Client: My target is a bacterial DUF45 domain-containing protein: MGITKEIFSPYFNAIEKKIIYSALEEAADHIRNFYCFSPREWFNYCYHLSTAEERPPLSPINKKAFAEVQKYLPNLEKKSAYPLERYQIFLFDPNILQALRTQSDLEFYPFMLYILTHELLHVARFCQNLHPFECDNESLQKEETKINLLTQQVLKIKKSNTLNRLISLYNWTNPCPRPSLFYPAE

My starting design is a 64-residue minibinder: MATYVVRYRDKDGNVVTALVKDIPRYDSDDDDDRNIYVIEQLTERLPDGSILIDAIKYDDRYSF

A model of the two together, with the target as the first chain:
């Protein structure tokens, strides 16, 4: 009885995952070009993408967000020459899929491209020491505003009516400390 | 103070996930020193005989 209702909780299927990884590669490529990373594969070591099914147990679930970035610390031996920190991008499949079902003019690939570019820009700036992960709320608010503008600039968004409408709506209506363009409206 | 979702291997070899709270902030300009401090603090809070595998610092402020 209860098992049937829980099975209907939506996760990305295999086709959707292929589309997401294509969008991830496009987003990363835009960011590598924007920052002129050299060698280009350097940025690939800075992040890892996880869907809802791949989240660690006990991880908090945000019922309002589409994605989040968290700092990952492996227990490497201290004699390593490489940085100890990396970044995990966690997708919230149910929230993304719900937005796609309820917003008839929202397209999956452009939506994922925007989400992933936004989160990868956070990672890129952390990894370049342009903004620390550990910061006060005022610094965070300024950074989030900058990330929203950079996302639009990096993607050169002028023709995606769905994303432009969402960007305009959330930029205009959410001036508070959490100015994310993609927090779902009620 | 900070909260981490950690994975560790207990003395019996099992991989366990746990939430570890109240990790003190380490004031350093060097990110590597700060990260090493956190790993040491997390390790001290594990059950005897456990080995820390990795940790994720939880911060819901980077949600989108």

Where do they meet?

Consultant: The binder's third and fourth strands form backbone hydrogen bonds along the target's Phe66 to Asn75 stretch. Binder Tyr62 and Phe64 reach largely hydrophobic patches alongside, while the binder's helix lies over target Leu73. The structures and binding effects we discuss are computed predictions, not measurements.

Client: Real talk, are methionine in place of binder Leu52 and aspartate in place of Ala55 bad news? These third-strand residues make backbone hydrogen bonds to target Asn75 and Leu73, respectively.

Consultant: Yes, predicted binding suffers badly, and no reliable pose emerges. Aspartate is a poor strand former and may disturb the pairing, though either mutation could be responsible. The starting design stays.

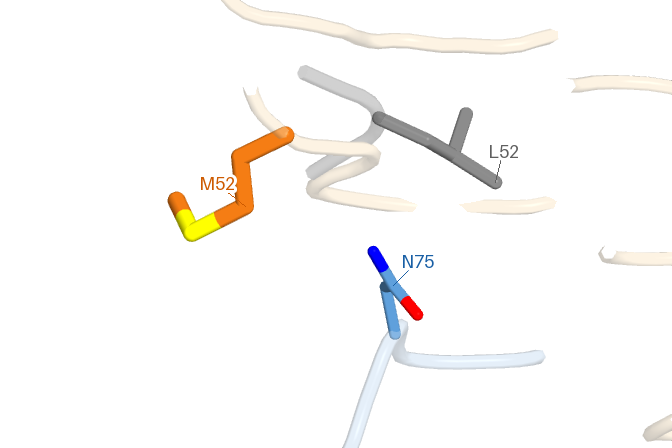
Methionine (orange) in place of binder Leu52 (gray) near target Asn75 (blue), with the variant laid onto the earlier pose. These views use one predicted model apiece and draw its polar contacts as dashes; the text counts only contacts that most of the models share.

Client: Binder Ile39 touches target Asn75, and binder Phe64 rests against target Tyr114, Ile115 and His118. With only asparagine in place of Ile39 and glutamine in place of Phe64, would binding remain the same?

Consultant: No, it is predicted to decrease sharply, so neither is kept. The binder has no dependable placement, plausibly because both mutations trade hydrophobic packing for polar amides.

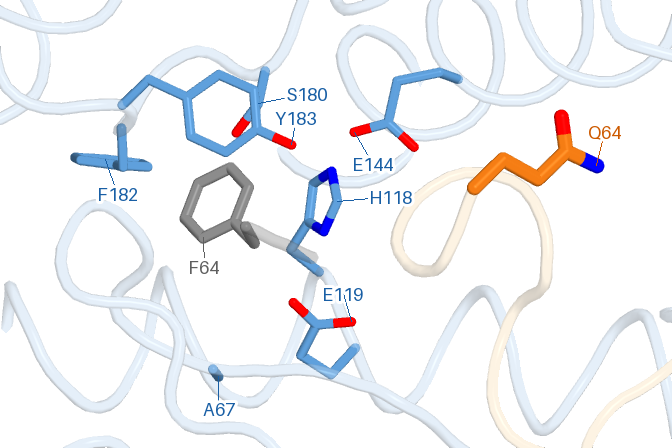
Glutamine in place of binder Phe64, overlaid on the earlier pose near target Ala67, His118 and Glu119.

Client: In what direction, if any, would arginine in place of Ile36 move binding? That binder helix residue has no consistent target contact.

Consultant: Strongly upward in the predictions, making this the best design so far. Arg36 lies against target Leu84, whose backbone gains a hydrogen bond from binder Asp32. Arginine's longer reach probably helps secure the helix to this loop.

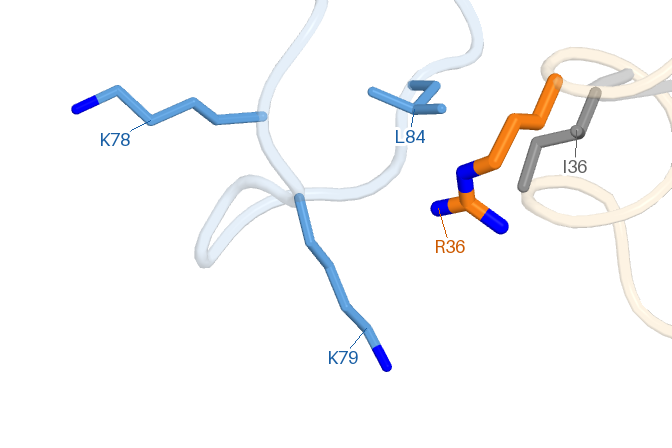
Arginine in place of binder Ile36, with target Lys78, Lys79 and Leu84.

Client: Are alanine in place of Arg25 and glutamate in place of Phe64 bad news? The loop arginine grazes target Glu134; the phenylalanine, besides its packing, pairs with the backbone of target Phe66 and Ala67.

Consultant: Yes, modelled binding suffers greatly, and both are dropped. The pose changes and neither new residue holds a contact. A charge likely fits poorly where the ring sits.

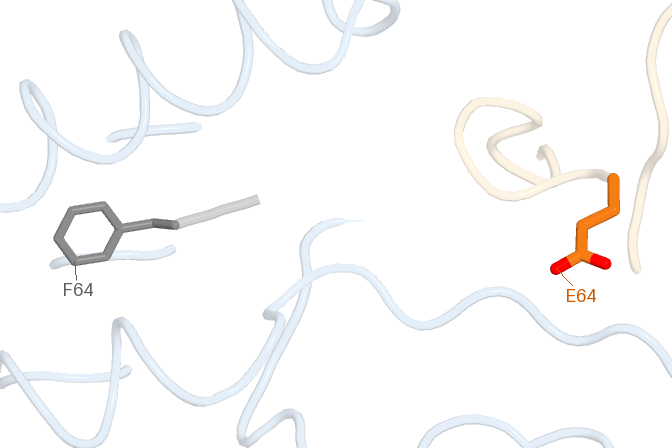
Glutamate in place of binder Phe64, with the old binder laid onto the new pose.

Client: Val5, in the binder's first strand, touches target Leu58. If glutamate in place of Val5 were the only difference, would binding remain the same?

Consultant: No, it is expected to increase, so Glu5 carries forward. It still touches target Leu58, so the contacts don't explain the gain. Attraction to target Arg55 is one possibility.

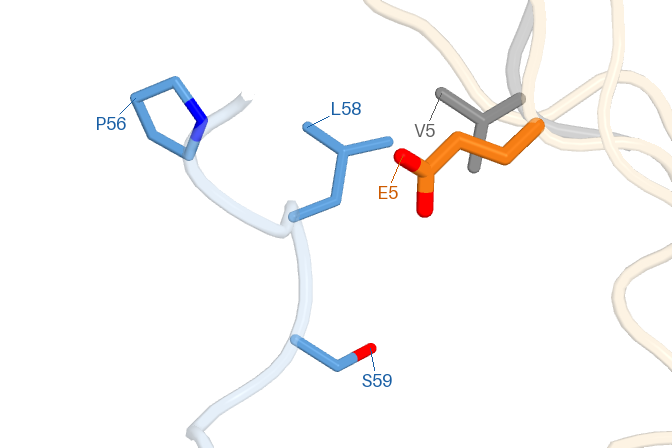
Glutamate in place of binder Val5, with target Pro56, Leu58 and Ser59.

Client: Which way, if any, would aspartate in place of Arg7 and phenylalanine in place of Asp32 move binding? Binder Arg7 lies against the similarly charged target Arg55; binder Asp32 touches target Pro83 and bonds to Leu84's backbone.

Consultant: Downward, by prediction, so both are discarded. The binder moves, Asp7 only brushes target Arg55, and Phe32 finds no steady partner. Lost packing and hydrogen bonding may outweigh any relief of repulsion.

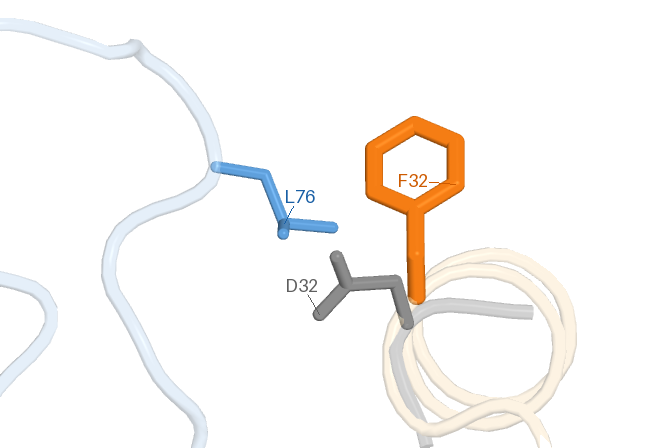
Phenylalanine in place of binder Asp32 near target Leu76, with the old binder laid onto the new pose.

Client: Are glutamine in place of Asp31 and valine in place of Asp60 bad news? These aspartates sit near like charges, target Glu85 and Glu134 respectively, and Asp60 also touches target Phe133.

Consultant: No, the prediction is neutral news, and neither is adopted. Val60 keeps the contact with target Phe133, while Gln31 skims target Lys71. New salt bridges elsewhere may offset lost hydrogen bonds.

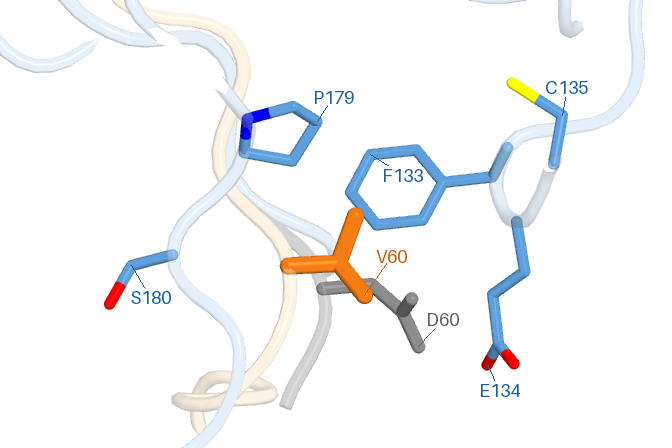
Valine in place of binder Asp60, with target Phe133, Glu134 and Cys135.

Client: With just glutamine in place of Asp60, that loop residue beside target Phe133 and Glu134, would binding remain the same?

Consultant: Yes, computed binding remains about the same, so Asp60 stays. Gln60 touches target Phe133 and hydrogen-bonds to the backbone of target Cys135. The position seems tolerant, perhaps because aspartate, valine and glutamine all reach that ring.

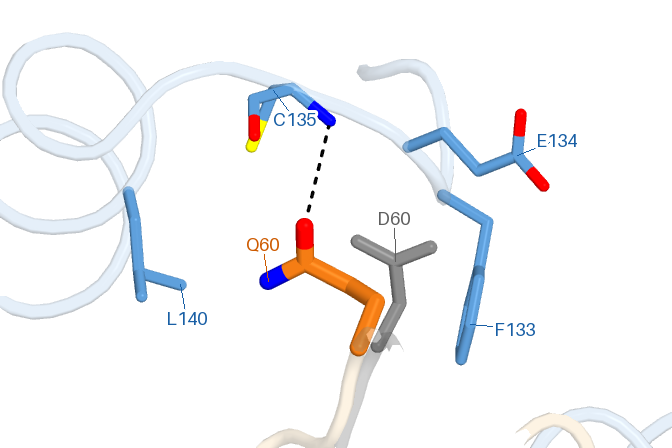
Glutamine in place of binder Asp60, with target Phe133, Glu134 and Cys135.

Client: Binder Glu5 and Leu19, on the first and second strands, both touch target Leu58. Where would lysine in place of Glu5 and isoleucine in place of Leu19 send binding?

Consultant: Far downward, the predictions say, so neither stays. In an altered pose, Lys5 bonds to the backbone of target Ser59 and Ile19 loses contact. Charge reversal near target Arg55 or isoleucine's different branching could be responsible.

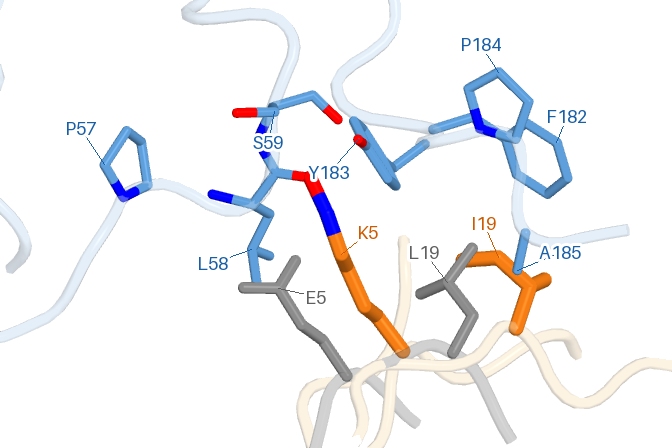
Lysine in place of binder Glu5 and isoleucine in place of Leu19, with target Pro57, Leu58 and Ser59.

Client: Real talk, are proline in place of Arg36 and alanine in place of Phe64 bad news? The arginine leans on target Leu84, the phenylalanine on target Phe66, Tyr114, Ile115 and His118.

Consultant: Yes, predicted binding suffers heavily, and both are rejected. The binder shifts, with neither replacement steadily engaged. Proline may distort the helix, and alanine is probably too small to substitute for the ring.

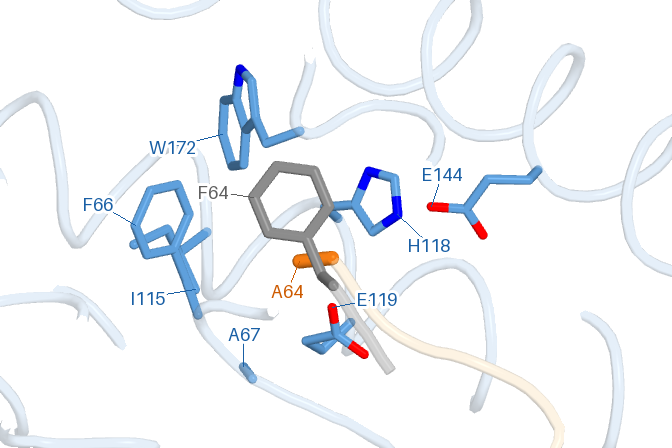
Alanine in place of binder Phe64, with target Phe66, Ile115 and His118.

Client: In the binder, helix residue Val38 touches target Leu73 and loop residue Tyr58 grazes target Ser59. With alanine in place of Val38 and leucine in place of Tyr58, would binding remain the same?

Consultant: No, modelled binding increases, and both join the best design so far. Each only brushes its predecessor's partner, but binder Glu5 gains a hydrogen bond to the backbone of target Leu58. The benefit may be indirect, and neither mutation can take sole credit.

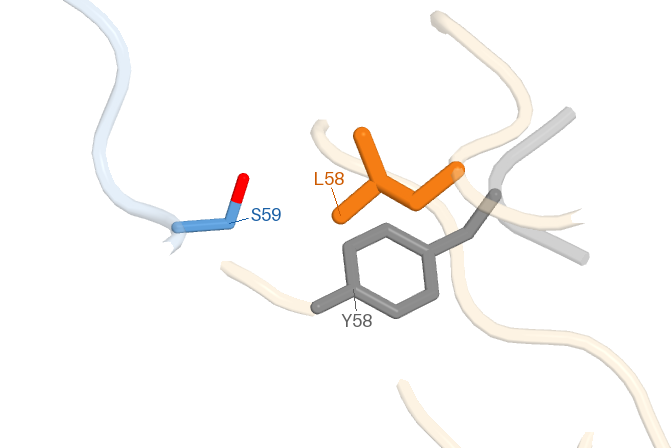
Leucine in place of binder Tyr58, with target Ser59.

Client: In what direction, if any, would phenylalanine in place of Leu19 and lysine in place of Arg25 move binding? Leu19 contacts target Leu58, while Arg25 now has no regular partner.

Consultant: Upward, as computed, and both are kept. Phe19 covers target Leu58 and Ser59, while Lys25 stays unengaged. Broader packing by the ring is a plausible reason, although its effect isn't isolated.

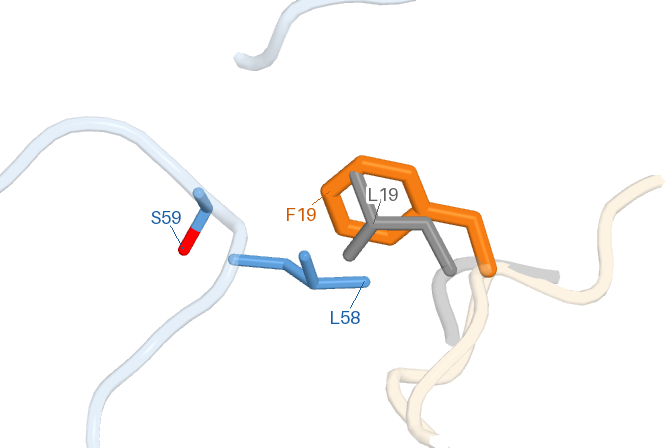
Phenylalanine in place of binder Leu19, with target Leu58 and Ser59.

Client: Are valine in place of Asp54 and arginine in place of Tyr62 bad news? Binder Asp54 forms a salt bridge with target Arg55 and a hydrogen bond with Tyr72. Binder Tyr62 nestles among target His122, Phe126, Phe133 and Leu140, hydrogen-bonding to His131 and the backbone of Pro132 and Phe133.

Consultant: Yes, expected binding suffers severely, so neither is retained. No trustworthy pose results. Valine cannot make aspartate's polar links, and arginine probably suits the largely aromatic pocket poorly.

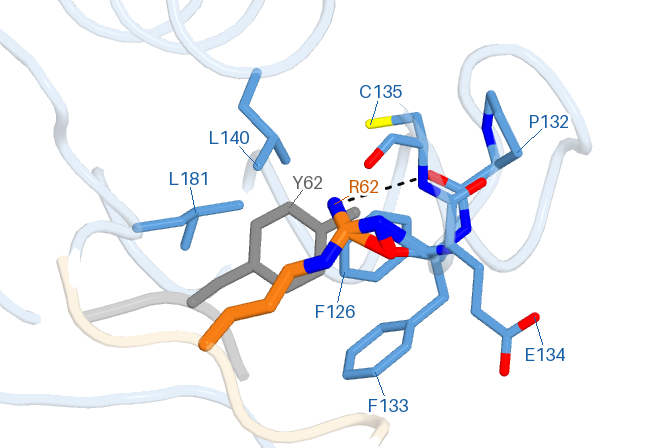
Arginine in place of binder Tyr62, with target Phe126, Pro132, Phe133 and Leu140.

Client: Binder Tyr4 touches target Leu73; binder Lys57 pairs with target Lys71's backbone and forms a salt bridge with target Glu134. With histidine in place of Tyr4 and proline in place of Lys57, would binding hold steady?

Consultant: No, it is predicted to decrease, and both are set aside. His4 hardly reaches target Leu73. Pro57 touches target Lys71 and Leu73 but loses the pairing and salt bridge. Proline lacks a backbone amide hydrogen, which likely contributes.

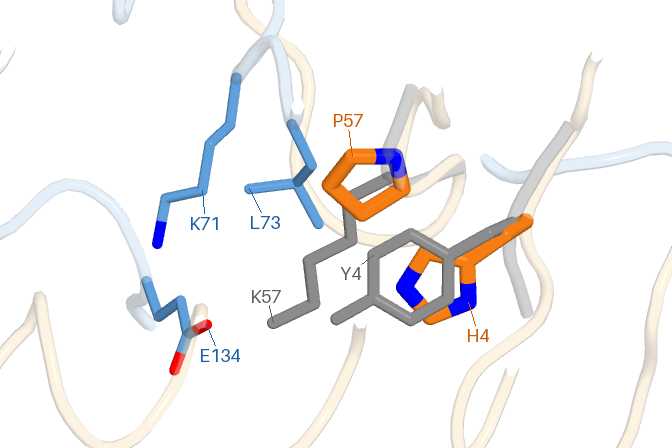
Proline in place of binder Lys57 and histidine in place of Tyr4, with target Lys71, Leu73 and Glu134.

Client: Which way, if any, would serine in place of Ala18 move binding? This second-strand residue just grazes target Leu58.

Consultant: No direction; predicted binding essentially stays put, and Ala18 remains. Serine makes the same glancing contact, so its hydroxyl apparently adds little.

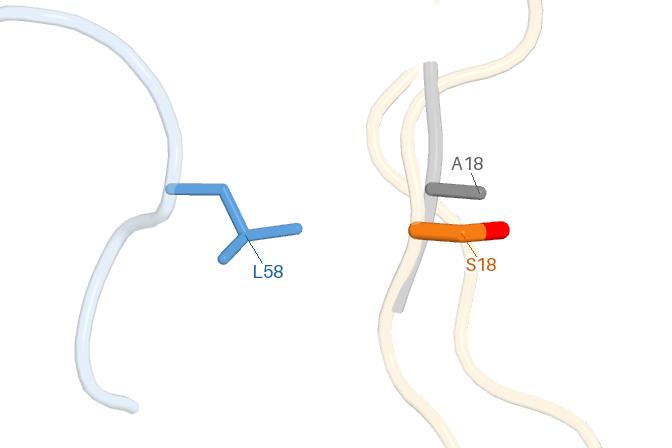
Serine in place of binder Ala18, with target Leu58.

Client: Are glutamine in place of Glu5 and leucine in place of Arg7 bad news? Glu5 touches target Leu58 and bonds to its backbone; Arg7 rests against target Arg55.

Consultant: Yes, computed binding suffers greatly, so both go. The binder repositions, Gln5 merely skims target Arg55 and Gln88, and Leu7 has no lasting contact. The original pair may help position the first strand, despite Arg7's like-charged neighbor.

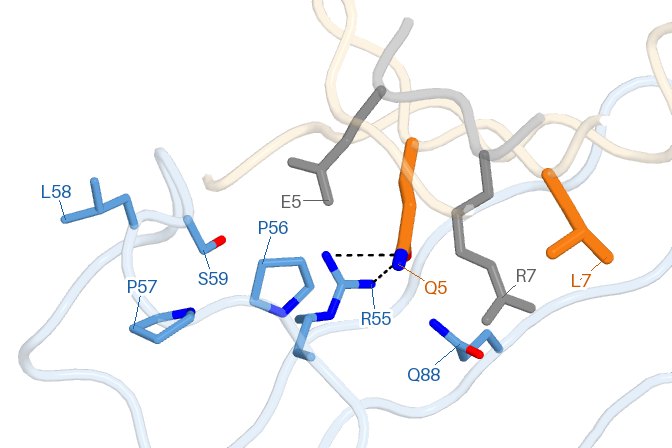
Glutamine in place of binder Glu5 and leucine in place of Arg7, with target Arg55, Leu58 and Gln88.

Client: If aspartate in place of Phe64 were the only difference from the best design so far, would binding remain the same? The ring now contacts target Phe66, Tyr114, Ile115, His118 and Tyr170.

Consultant: No, predicted binding decreases steeply, and Phe64 stays. The pose changes, and Asp64 keeps neither the packing nor the backbone pairing. This mutation isolates the position, suggesting that a short, charged side chain cannot replace the hydrophobic anchor.

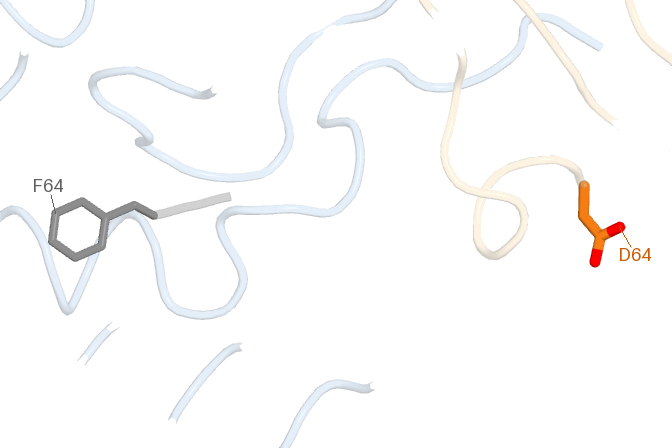
Aspartate in place of binder Phe64, with the old binder laid onto the new pose.

Client: Where would asparagine in place of Lys57 and methionine in place of Phe64 move binding, if anywhere? The lysine engages target Lys71 and Glu134, and the phenylalanine fills that same pocket.

Consultant: Far downward in the predictions, so neither is kept. Both preserve backbone pairing, but Asn57 loses the salt bridge and its packing against target Lys71. Met64 retains much of the pocket but no longer packs against target Phe66. Binder Asp32 also lets go of target Pro83 and Leu84. Hydrophobicity alone may not suffice at position 64, though the asparagine could share the blame.

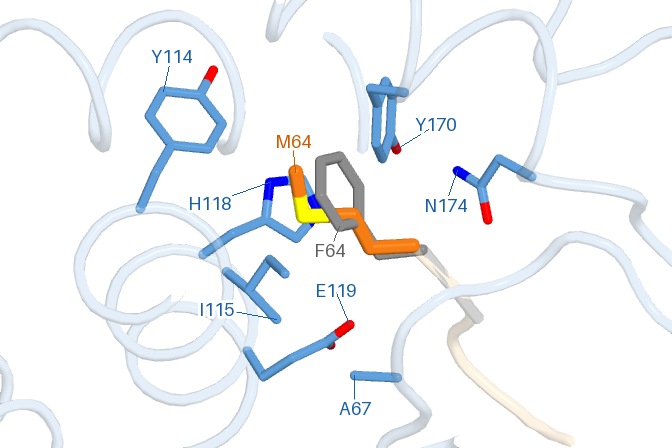
Methionine in place of binder Phe64, with target Tyr114, Ile115, His118 and Tyr170.

Client: Which design comes out best overall?

Consultant: The one carrying Glu5, Phe19, Lys25, Arg36, Ala38 and Leu58. It has a confidently modelled interface and is predicted to bind far better than the start: MATYEVRYRDKDGNVVTAFVKDIPKYDSDDDDDRNRYAIEQLTERLPDGSILIDAIKLDDRYSF

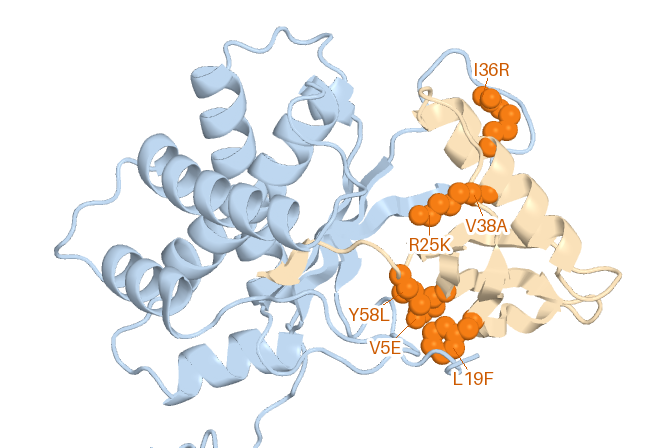
The final complex, with the target pale blue, the binder pale orange and side chains that differ from the start as orange spheres.

Client: So what does this target want from a binder?

Consultant: The predictions favor strands that pair with the target's Phe66 to Asn75 stretch, anchored by aromatic side chains: binder Phe64 against target Tyr114, Ile115 and His118, and binder Tyr62 packing and hydrogen-bonding around target Phe133. They also favor acidic Asp54 and basic Lys57 on the binder, opposite target Arg55 and Glu134. Of these binder positions, only 64 is varied alone.

Around that core, they favor binder Arg36 reaching target Leu84 and binder Glu5 beside target Leu58, each supported by a single mutation. Paired mutations suggest a broad hydrophobic side chain at binder position 19 and keeping binder Arg7 and Asp32. Binder positions 18 and 60 tolerate the replacements tried.

They disfavor small, polar or charged replacements for the aromatic anchors and, less certainly, proline in the binder's helix or pairing strand. Don't assume that removing a like-charge contact helps, either: no variant mutating binder position 7, 31 or 60 improves predicted binding.